The target is a HicB family protein from the Parcubacteria group.

Target sequence, whose residues appear below without a chain label: MMYNFATIITKEGRWYVARAVELGVVSQGRNVKDAKENLREAVELFLEDNPRWKKMAPRHVPLITTLKLQRV

Starting antibody Fv, whose residues are labelled VH or VL and numbered sequentially along each chain: VH: EVKLVESGGGLVKPGGSLKLSCAASGFLFYLSAMSWVRQTPEKRLEWVVSISGEGKAYYLDSVKGRFTVSRDNARNILYLQMTSLRSEDTAMYFCARAYHTYYSPRIRLDVWGAGTSVTVSS VL: DVLMTQTPLSLPVSLGDQASISCRSSQTLLLRSGKYYLDWFLQKPGQSPKLLIYKVSNRASGVPDRFSGSGSGTDFTLKISRVEAEDLGVYYCFQSSHSPPTFGGGTKLEIK

In silico complex, binder last:
Amino acid sequence: MMYNFATIITKEGRWYVARAVELGVVSQGRNVKDAKENLREAVELFLEDNPRWKKMAPRHVPLITTLKLQRV
Amino acid sequence: EVKLVESGGGLVKPGGSLKLSCAASGFLFYLSAMSWVRQTPEKRLEWVVSISGEGKAYYLDSVKGRFTVSRDNARNILYLQMTSLRSEDTAMYFCARAYHTYYSPRIRLDVWGAGTSVTVSS
Amino acid sequence: DVLMTQTPLSLPVSLGDQASISCRSSQTLLLRSGKYYLDWFLQKPGQSPKLLIYKVSNRASGVPDRFSGSGSGTDFTLKISRVEAEDLGVYYCFQSSHSPPTFGGGTKLEIK
Repeated sequence: MMYNFATIITKEGRWYVARAVELGVVSQGRNVKDAKENLREAVELFLEDNPRWKKMAPRHVPLITTLKLQRV
Repeated sequence: EVKLVESGGGLVKPGGSLKLSCAASGFLFYLSAMSWVRQTPEKRLEWVVSISGEGKAYYLDSVKGRFTVSRDNARNILYLQMTSLRSEDTAMYFCARAYHTYYSPRIRLDVWGAGTSVTVSS
Repeated sequence: DVLMTQTPLSLPVSLGDQASISCRSSQTLLLRSGKYYLDWFLQKPGQSPKLLIYKVSNRASGVPDRFSGSGSGTDFTLKISRVEAEDLGVYYCFQSSHSPPTFGGGTKLEIK
């Protein structure tokens, strides 16, 4: 069985912050790879402690895009 | 470059109070769970308390009601307010970063400070 | 609470020897997820503990490959393939599979 959670990675100073959007679980790392792996572990622990989410997992793979707006 | 620096230890009489501080740098403190771990004079290590980034705390039963952990995420400081101190609370108190995951009751203590000494003696 | 029992309490070795330290828990550390939260720390004299191994067998960053961890259920082992002087100190196992998280009593690695 596989879960599909939308993941957003942003840079904050010299750190990368990874967020599982549907769950609100956040982690950090020195690079994108580490931030994502740390998030994976955090999400796995979250699901272990919150079994309700196992039954309510999203049925569809999320679509992720960006919205560009004019600066200034 | 991750660094944790404890302070506030000292000698206190039984029933007394003491507040420990831990200054954190080199990581996004507000996204990290933190822990206090103590080492007795017999060199036994004992987990005392953990606190999540959003402030939810989990205490060792023997310190519940006497110890209060808190954090100031704007200043990157972890605190431990100790009250009703007993001789068995005598230990070196370490501040430790629980692996930089945002939420984890399963703790991996990957960075430790040098500790601050607390002695409870009449 | 989960009791963590380490053996031996003291382990005298010669430099270059293999060393093996045992840690036994009073109940299984296996979670329904299939994971074990069993870590190893080294505390050198005058220093704070340092993470060596996490989740049974994963070396922390900067830990030499002469350190290895193994085990399952209630029985866990830390091995050092060739002991160096910098490896001397007290080794602690630590579980966080169950609340409260608990440490073993320590094993002192020392020169014969």

All structures and effects on binding described here are computed predictions, not measurements.

## Variant 1: VH 99, 100 and 103

In the starting design, our first reference, VH Tyr99 hydrogen-bonds to target Asn38 and lies against Glu41, VH His100 touches Asn38, and VH Tyr103 grazes Phe46 and Asp49. What do VH p.Tyr99Phe, p.His100Phe and p.Tyr103Lys do to predicted binding?

Result: They leave it about unchanged, and the reference stays. VH Phe99 lacks the hydroxyl for the hydrogen bond, and VH Lys103 makes no lasting contact. VH Phe100 settles against Glu41, Ala42 and Leu45, which may offset those losses.

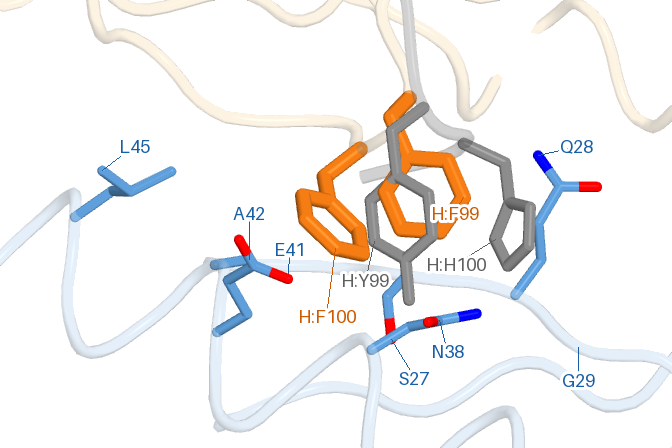
VH p.His100Phe and p.Tyr99Phe near target Asn38, Glu41, Ala42 and Leu45, with old side chains gray, new ones orange and target residues blue. The close-ups each come from a single predicted structure, whose polar contacts are dashed; the description keeps to bonds found in a majority of the models.

## Variant 2: VH 30 and 97

VH Tyr30 hydrogen-bonds to target Glu12, while VH Arg97 has no stable target contact. What is the net predicted effect of VH p.Tyr30Arg and p.Arg97Lys?

Result: A net gain, making this the reference. VH Arg30 forms a salt bridge with Glu12, while VH Lys97 stays out of contact. Pairing opposite charges is the likelier cause, though the replacements are not separated.

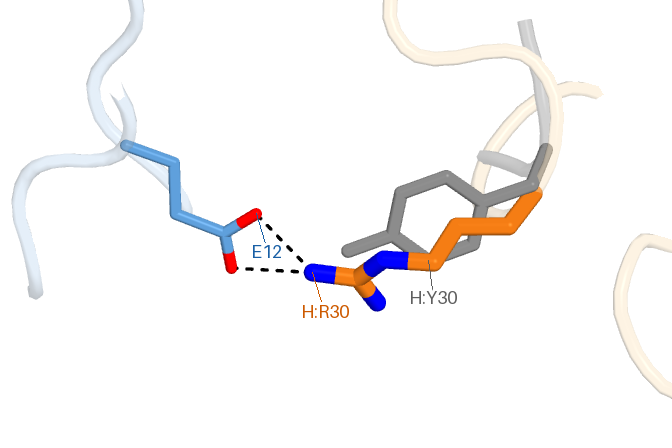
VH p.Tyr30Arg beside target Glu12.

## Variant 3: VH 99 and VL 37

VH Tyr99 now only brushes target Asn38. VL Tyr37 hydrogen-bonds to Glu41 and rests on Leu45. Is predicted binding up, down or flat after VH p.Tyr99Pro and VL p.Tyr37Ile?

Result: Up, and both replacements carry forward. VH Pro99 contacts Asn38 and makes a backbone-to-backbone hydrogen bond with Gln28, while VL Ile37 gives up Glu41. VH Gly26 and Phe27 also engage Trp15. Proline restricts the backbone and may hold CDR-H3 in a shape that suits the target's strand.

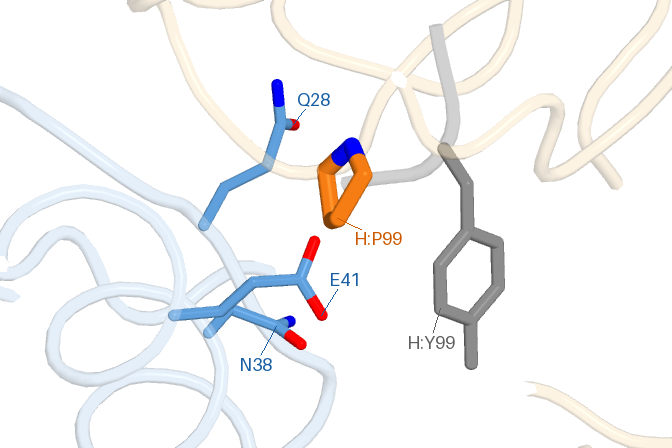
VH p.Tyr99Pro with target Gln28, Asn38 and Glu41.

## Variant 4: VH 101 and VL 31

VH Thr101 holds target Val26 through backbone and side chain, and VL Leu31 leans on Glu48. How do VH p.Thr101Ser and VL p.Leu31Ala affect modelled binding?

Result: They impair it, so the reference stands. VH Ser101 retains only the backbone pairing, and VL Ala31 hardly reaches Glu48. Either smaller side chain could loosen the fit.

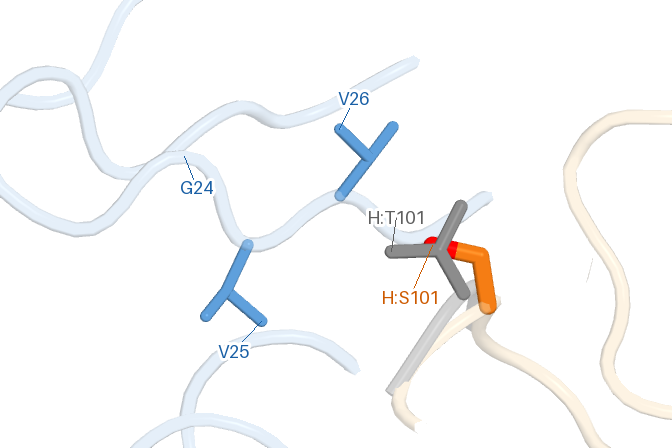
VH p.Thr101Ser beside target Gly24, Val25 and Val26.

## Variant 5: VH 28 and VL 32

VH Leu28 nestles among target Glu12, Trp15 and Gln28. VL Arg32 hydrogen-bonds to Glu48 and touches Pro51. What net change is expected from VH p.Leu28Ile and VL p.Arg32Gln?

Result: Essentially none, and neither is kept. VH Ile28, similarly large and hydrophobic, reproduces the leucine's contacts. VL Gln32 keeps a backbone bond to Glu48, suggesting that the arginine side chain adds little.

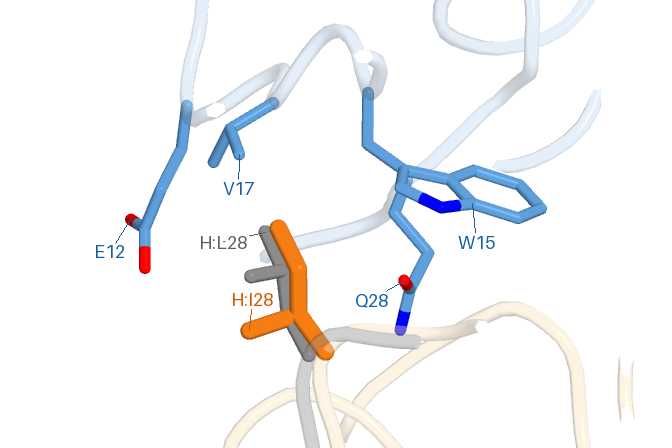
VH p.Leu28Ile among target Glu12, Trp15, Val17 and Gln28.

## Variant 6: VH 26, 102 and 108

The VH Gly26 backbone bonds to target Trp15. VH Tyr102 lies against Val25, Ala42, Leu45 and Phe46 and hydrogen-bonds to Asp49. VH Arg108 bonds to Asn38 and pairs with Glu41. Does predicted binding rise, fall or hold with VH p.Gly26Pro, p.Tyr102Phe and p.Arg108Gln?

Result: It falls sharply, and the variant is dropped. Its placement on the target is too uncertain to read contacts from. Constraining the backbone, deleting a hydroxyl and removing a charge could each contribute.

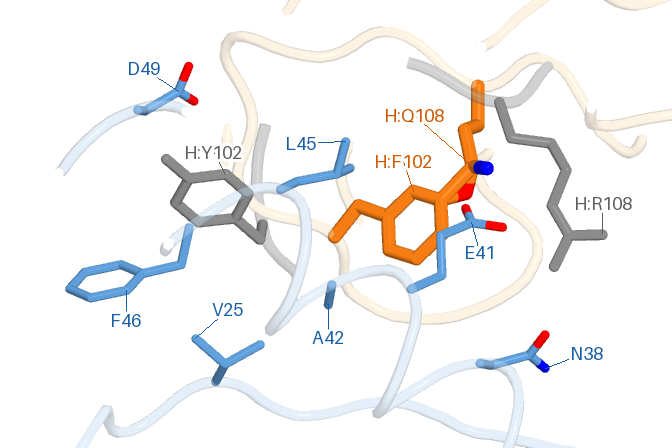
VH p.Tyr102Phe and p.Arg108Gln, overlaid on the reference pose, near target Asn38, Glu41, Phe46 and Asp49.

## Variant 7: VH 101 and VL 55

VH Thr101 sits against target Val26, and VL Lys55 forms a salt bridge with Glu41. What do VH p.Thr101Asp and VL p.Lys55Tyr do to computed binding?

Result: They leave it much the same, so the reference remains. VH Asp101 preserves the Val26 contacts. VL Tyr55 trades the salt bridge for packing against Glu41, perhaps affordable because VH Arg108 still pairs with that acid.

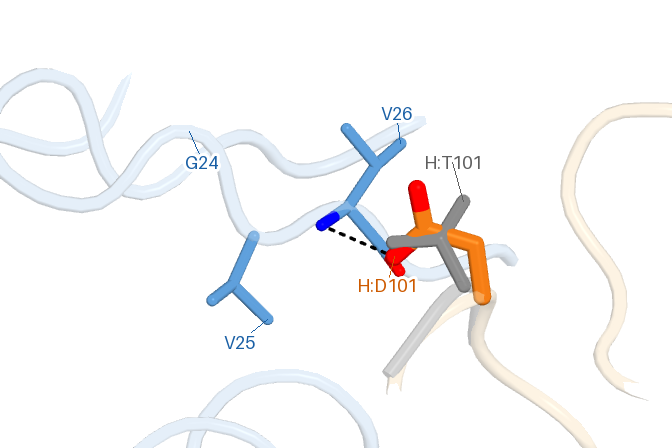
VH p.Thr101Asp beside target Gly24, Val25 and Val26.

## Variant 8: VH 101 and 103, VL 32

VH Thr101 bonds to target Val26, VH Tyr103 has no persistent contact, and VL Arg32 meets Glu48 and Pro51. What is the net predicted effect of VH p.Thr101Asp and p.Tyr103Pro with VL p.Arg32Asn?

Result: A net gain, and this becomes the reference. The short amide of VL Asn32 hydrogen-bonds to Glu48 and fits against it. VH Asp101 keeps only the backbone pairing with Val26. VH Pro103 stays clear of the target but may stiffen the loop. The credit cannot be divided.

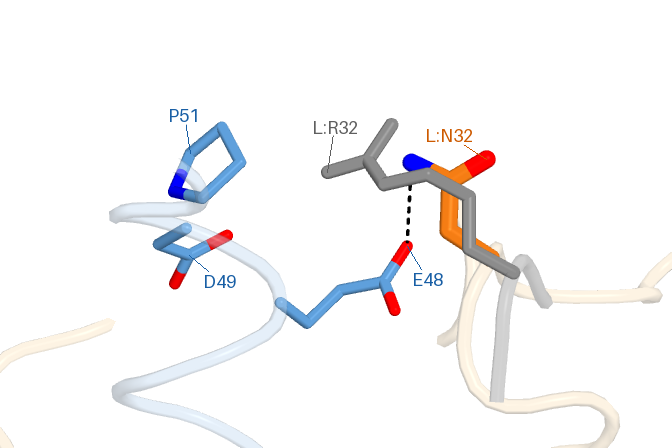
VL p.Arg32Asn with target Glu48, Asp49 and Pro51.

## Variant 9: VH 33 and 98, VL 98

VH Ala33, VH Ala98 and VL His98 make no consistent target contact. Is modelled binding up, down or flat after VH p.Ala33Val and p.Ala98Asn with VL p.His98Gln?

Result: Up, and all three enter the reference. The new residues do not engage the target either, so their contacts cannot explain the gain. VH Tyr102 picks up packing on Val25 and Ala42, hinting at an indirect shift of the loop, although some polar contacts to Glu41 disappear.

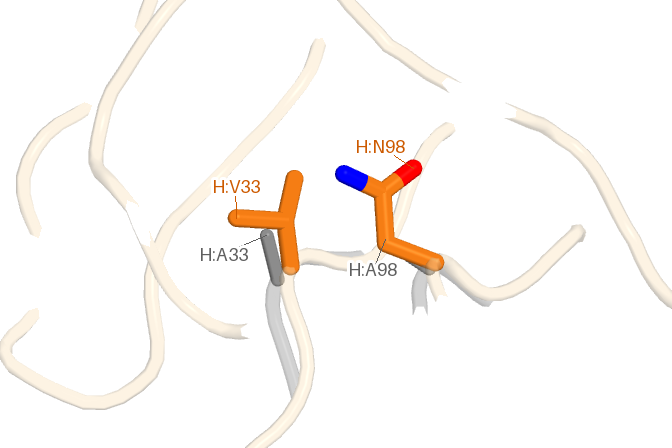
VH p.Ala33Val and p.Ala98Asn, with no target residue near enough to draw.

## Variant 10: VH 26 and VL 35

VH Gly26 bonds to target Trp15 through its backbone, and VL Lys35 pairs with Glu44. How do VH p.Gly26Phe and VL p.Lys35Arg affect predicted binding?

Result: They leave it about level and are not adopted. VH Phe26 keeps the backbone bond, and VL Arg35 keeps the salt bridge. The first site apparently has room for a side chain, and the second accepts either positive residue.

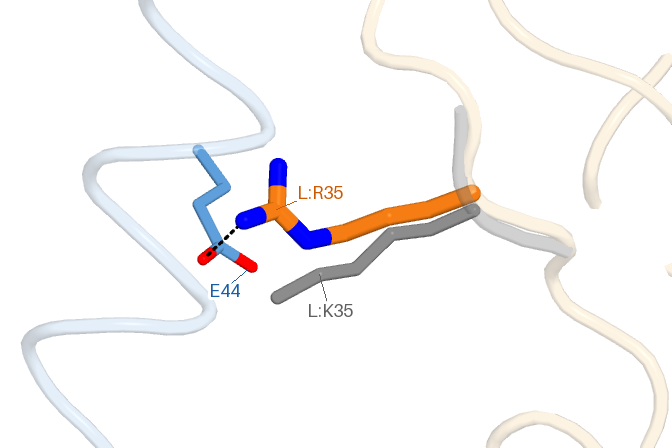
VL p.Lys35Arg beside target Glu44.

## Variant 11: VH 28, VL 31 and 33

VH Leu28 covers target Glu12, Trp15 and Gln28, while VL Leu31 and the VL Ser33 backbone meet Glu48. What net change is expected from VH p.Leu28Ser with VL p.Leu31Asp and p.Ser33Arg?

Result: A large loss, so the reference stays. VH Ser28 keeps a backbone bond to Gln28 but none of the packing, and VL Asp31 loses touch with the target. A new salt bridge from VL Arg33 to Glu44 apparently cannot replace the two leucines.

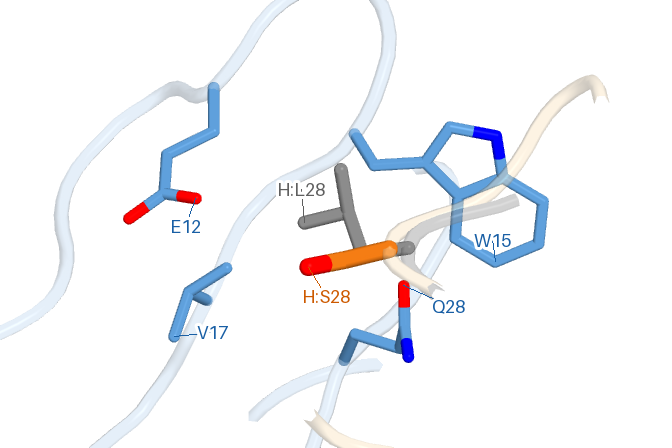
VH p.Leu28Ser among target Glu12, Trp15, Val17 and Gln28.

## Variant 12: VH 28, 102 and 104

VH Leu28 packs around target Trp15 and bonds to Gln28. VH Tyr102 spans Val25 and the helix from Ala42 to Asp49, which VH Ser104 skims. Does predicted binding rise, fall or hold with VH p.Leu28Pro, p.Tyr102Gly and p.Ser104Arg?

Result: It falls steeply, and nothing is kept. VH Pro28 still touches Trp15 but, lacking a backbone NH, no longer bonds to Gln28. VH Gly102 vacates the ring's largely hydrophobic site, probably a major cost. VH Arg104 only skims Asp49.

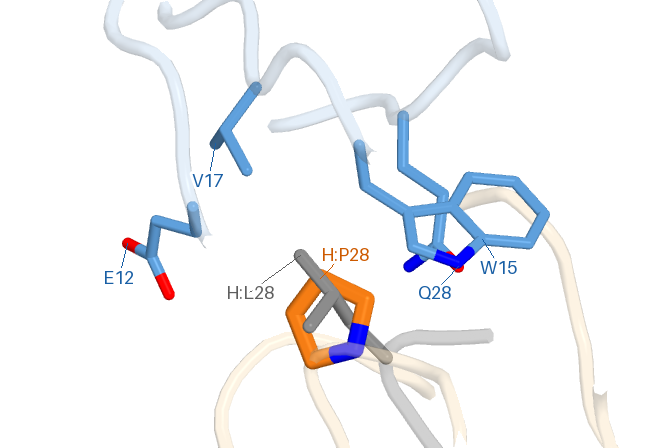
VH p.Leu28Pro among target Glu12, Trp15, Val17 and Gln28.

## Variant 13: VH 27 and VL 54

VH Phe27 rests on target Trp15, and the framework residue VL Tyr54 brushes Glu41. What do VH p.Phe27Arg and VL p.Tyr54Asp do to modelled binding?

Result: They impair it severely and are discarded. VH Arg27 leaves Trp15 and just reaches Glu12 and Gly13, while VH Val2 and Gly26 also lose Trp15. The aromatic ring may organize this whole patch. VL Asp54 makes no lasting contact and adds negative charge near an acidic helix.

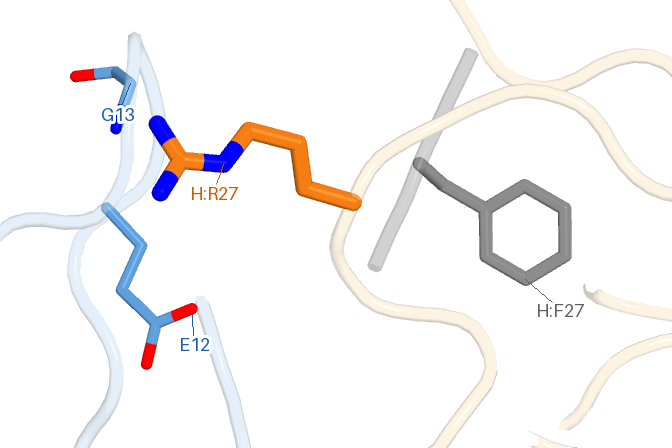
VH p.Phe27Arg near target Glu12 and Gly13, with the reference binder overlaid on the new pose.

## Variant 14: VH 31 and VL 31

VH Leu31 lies on target Val17 and Val26, and VL Leu31 on Glu48. What is the net predicted effect of VH p.Leu31Asp and VL p.Leu31Ala?

Result: A large loss, leaving the reference in place. VH Asp31 gives up Val17, and neighboring VH Arg30 loses its salt bridge to Glu12. A carboxylate likely suits the valine patch poorly. VL Ala31 again scarcely reaches Glu48 and may share the blame.

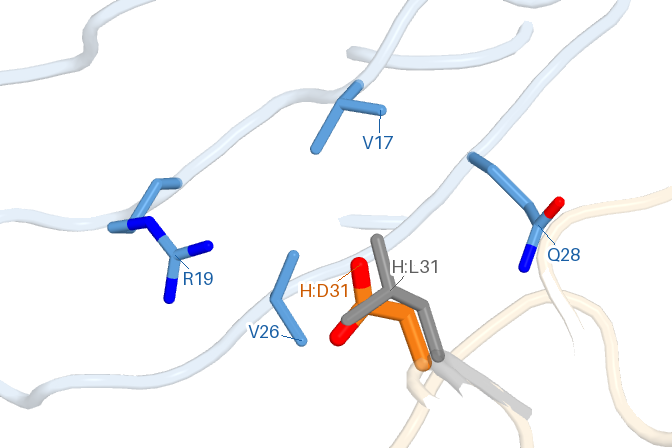
VH p.Leu31Asp with target Val17, Arg19, Val26 and Gln28.

## Variant 15: VH 28 and 102, VL 31

VH Leu28 touches target Glu12, Trp15 and Gln28, VH Tyr102 reaches from Val25 to Asp49, and VL Leu31 adjoins Glu48. Is computed binding up, down or flat after VH p.Leu28Gln and p.Tyr102Val with VL p.Leu31Glu?

Result: Far down, so none carries forward. VH Gln28 bonds to the Glu12 backbone but abandons Trp15. VH Val102 reaches only Ala42, suggesting that hydrophobicity without size is insufficient. VL Glu31 puts a like charge beside Glu48.

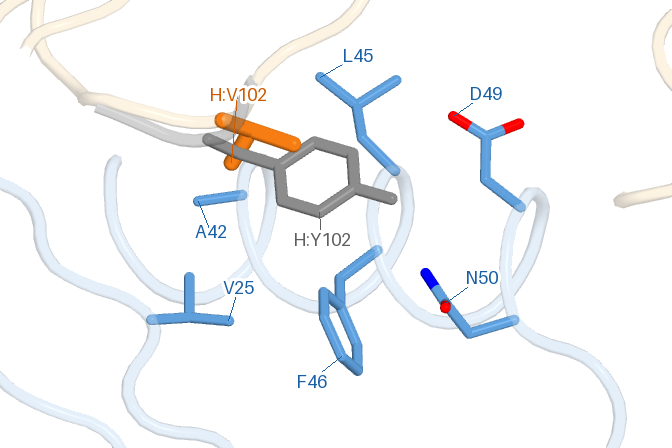
VH p.Tyr102Val near target Val25, Ala42, Leu45, Phe46 and Asp49.

## Variant 16: VH 26 and 27

VH Gly26 and Phe27 both engage target Trp15, by backbone and ring respectively. How do VH p.Gly26Arg and p.Phe27Leu affect predicted binding?

Result: They weaken it greatly, and the reference holds. Both new residues merely graze Trp15. Since variant 10 tolerates bulk at VH 26, the missing ring at VH 27 is a plausible cause, though the added charge may also matter.

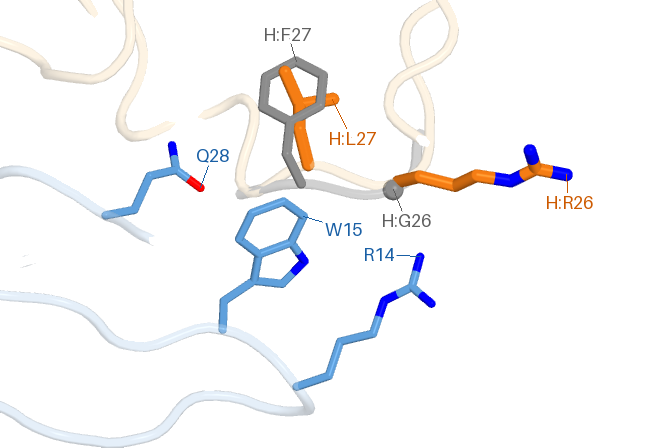
VH p.Phe27Leu and p.Gly26Arg near target Arg14, Trp15 and Gln28.

## Variant 17: VH 108, VL 31 and 33

VH Arg108 links target Asn38 and Glu41, while VL Leu31 and Ser33 contact Glu48. What net change is expected from VH p.Arg108Lys with VL p.Leu31Phe and p.Ser33Gly?

Result: A net loss, so the variant is set aside. VH Lys108 keeps the Glu41 salt bridge but misses Asn38, and VL Gly33 loses the bond to Glu48. These losses may outweigh the extra packing of VL Phe31 on Leu45.

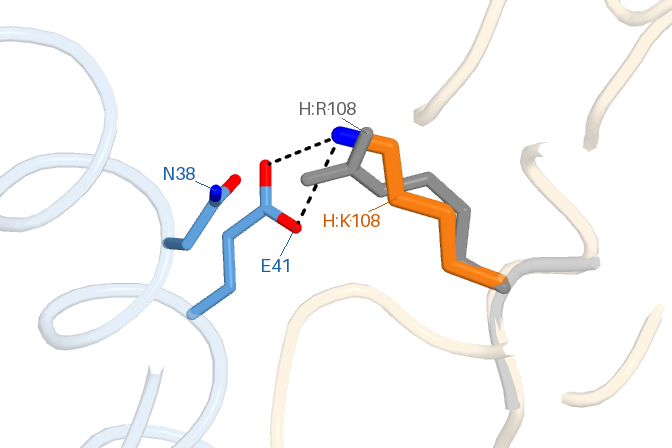
VH p.Arg108Lys with target Asn38 and Glu41.

## Variant 18: VH 30 and 101

VH Arg30 pairs with target Glu12, despite lying near the like-charged Arg19, and VH Asp101 bonds to the Val26 backbone. Does predicted binding rise, fall or hold when VH p.Arg30Tyr and p.Asp101Thr restore the starting residues?

Result: It falls sharply, and the reference stays. VH Tyr30 exchanges the salt bridge for a hydrogen bond. VH Thr101 regains side-chain contacts with Val26, but VH Leu31 and Pro99 lose their backbone bonds to Gln28. Variants 2 and 7 point toward VH Arg30 as the greater loss, without isolating it.

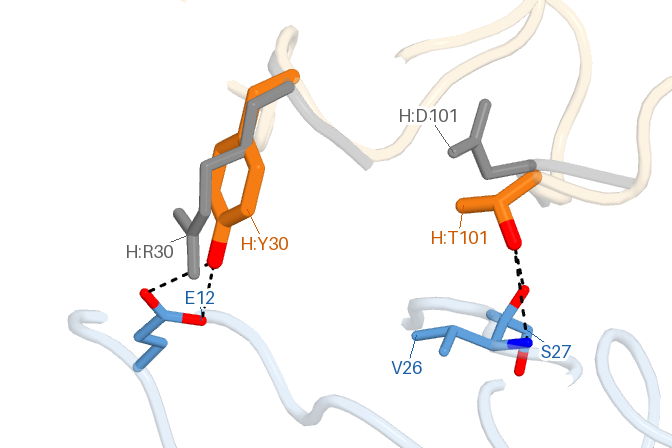
VH p.Asp101Thr and p.Arg30Tyr with target Glu12, Val26 and Ser27.

## What the target wants

The best design is variant 9, which also carries the replacements of variants 2, 3 and 8. It has a confidently modelled interface and is predicted to bind far better than the start.

Final sequence: VH: EVKLVESGGGLVKPGGSLKLSCAASGFLFRLSVMSWVRQTPEKRLEWVVSISGEGKAYYLDSVKGRFTVSRDNARNILYLQMTSLRSEDTAMYFCAKNPHDYPSPRIRLDVWGAGTSVTVSS VL: DVLMTQTPLSLPVSLGDQASISCRSSQTLLLNSGKYILDWFLQKPGQSPKLLIYKVSNRASGVPDRFSGSGSGTDFTLKISRVEAEDLGVYYCFQSSQSPPTFGGGTKLEIK

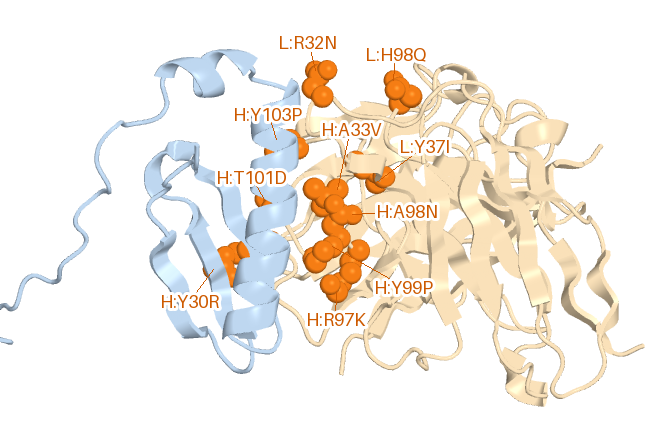
The final complex, with the target pale blue, the binder pale orange and side chains that differ from the start as orange spheres.

Because every variant combines replacements, preferences at single positions are inferences. On the target's strands, the predictions favor hydrophobic packing: aromatic VH Phe27 against Trp15, leucine or isoleucine at VH 28, and VH Leu31 over Val17 and Val26. At the edge of this patch, they favor VH Arg30 opposite Glu12. VH Pro99 and Asp101 pair with the backbone at Gln28 and Val26, and VH Tyr102 supplies a large ring among Val25, Ala42, Leu45 and Phe46, with a hydroxyl for Asp49.

Along the acidic helix, the predictions favor positive and hydrogen-bonding partners: VH Arg108 for Asn38 and Glu41, VH Arg106 for Asp49, and lysine or arginine at VL 35 for Glu44. VL Leu31, Asn32 and Ser33 together hold Glu48.

They disfavor shrinking the hydrophobic anchors or making them polar, removing the ring beside Trp15, and placing acids against the valine patch or the acidic helix.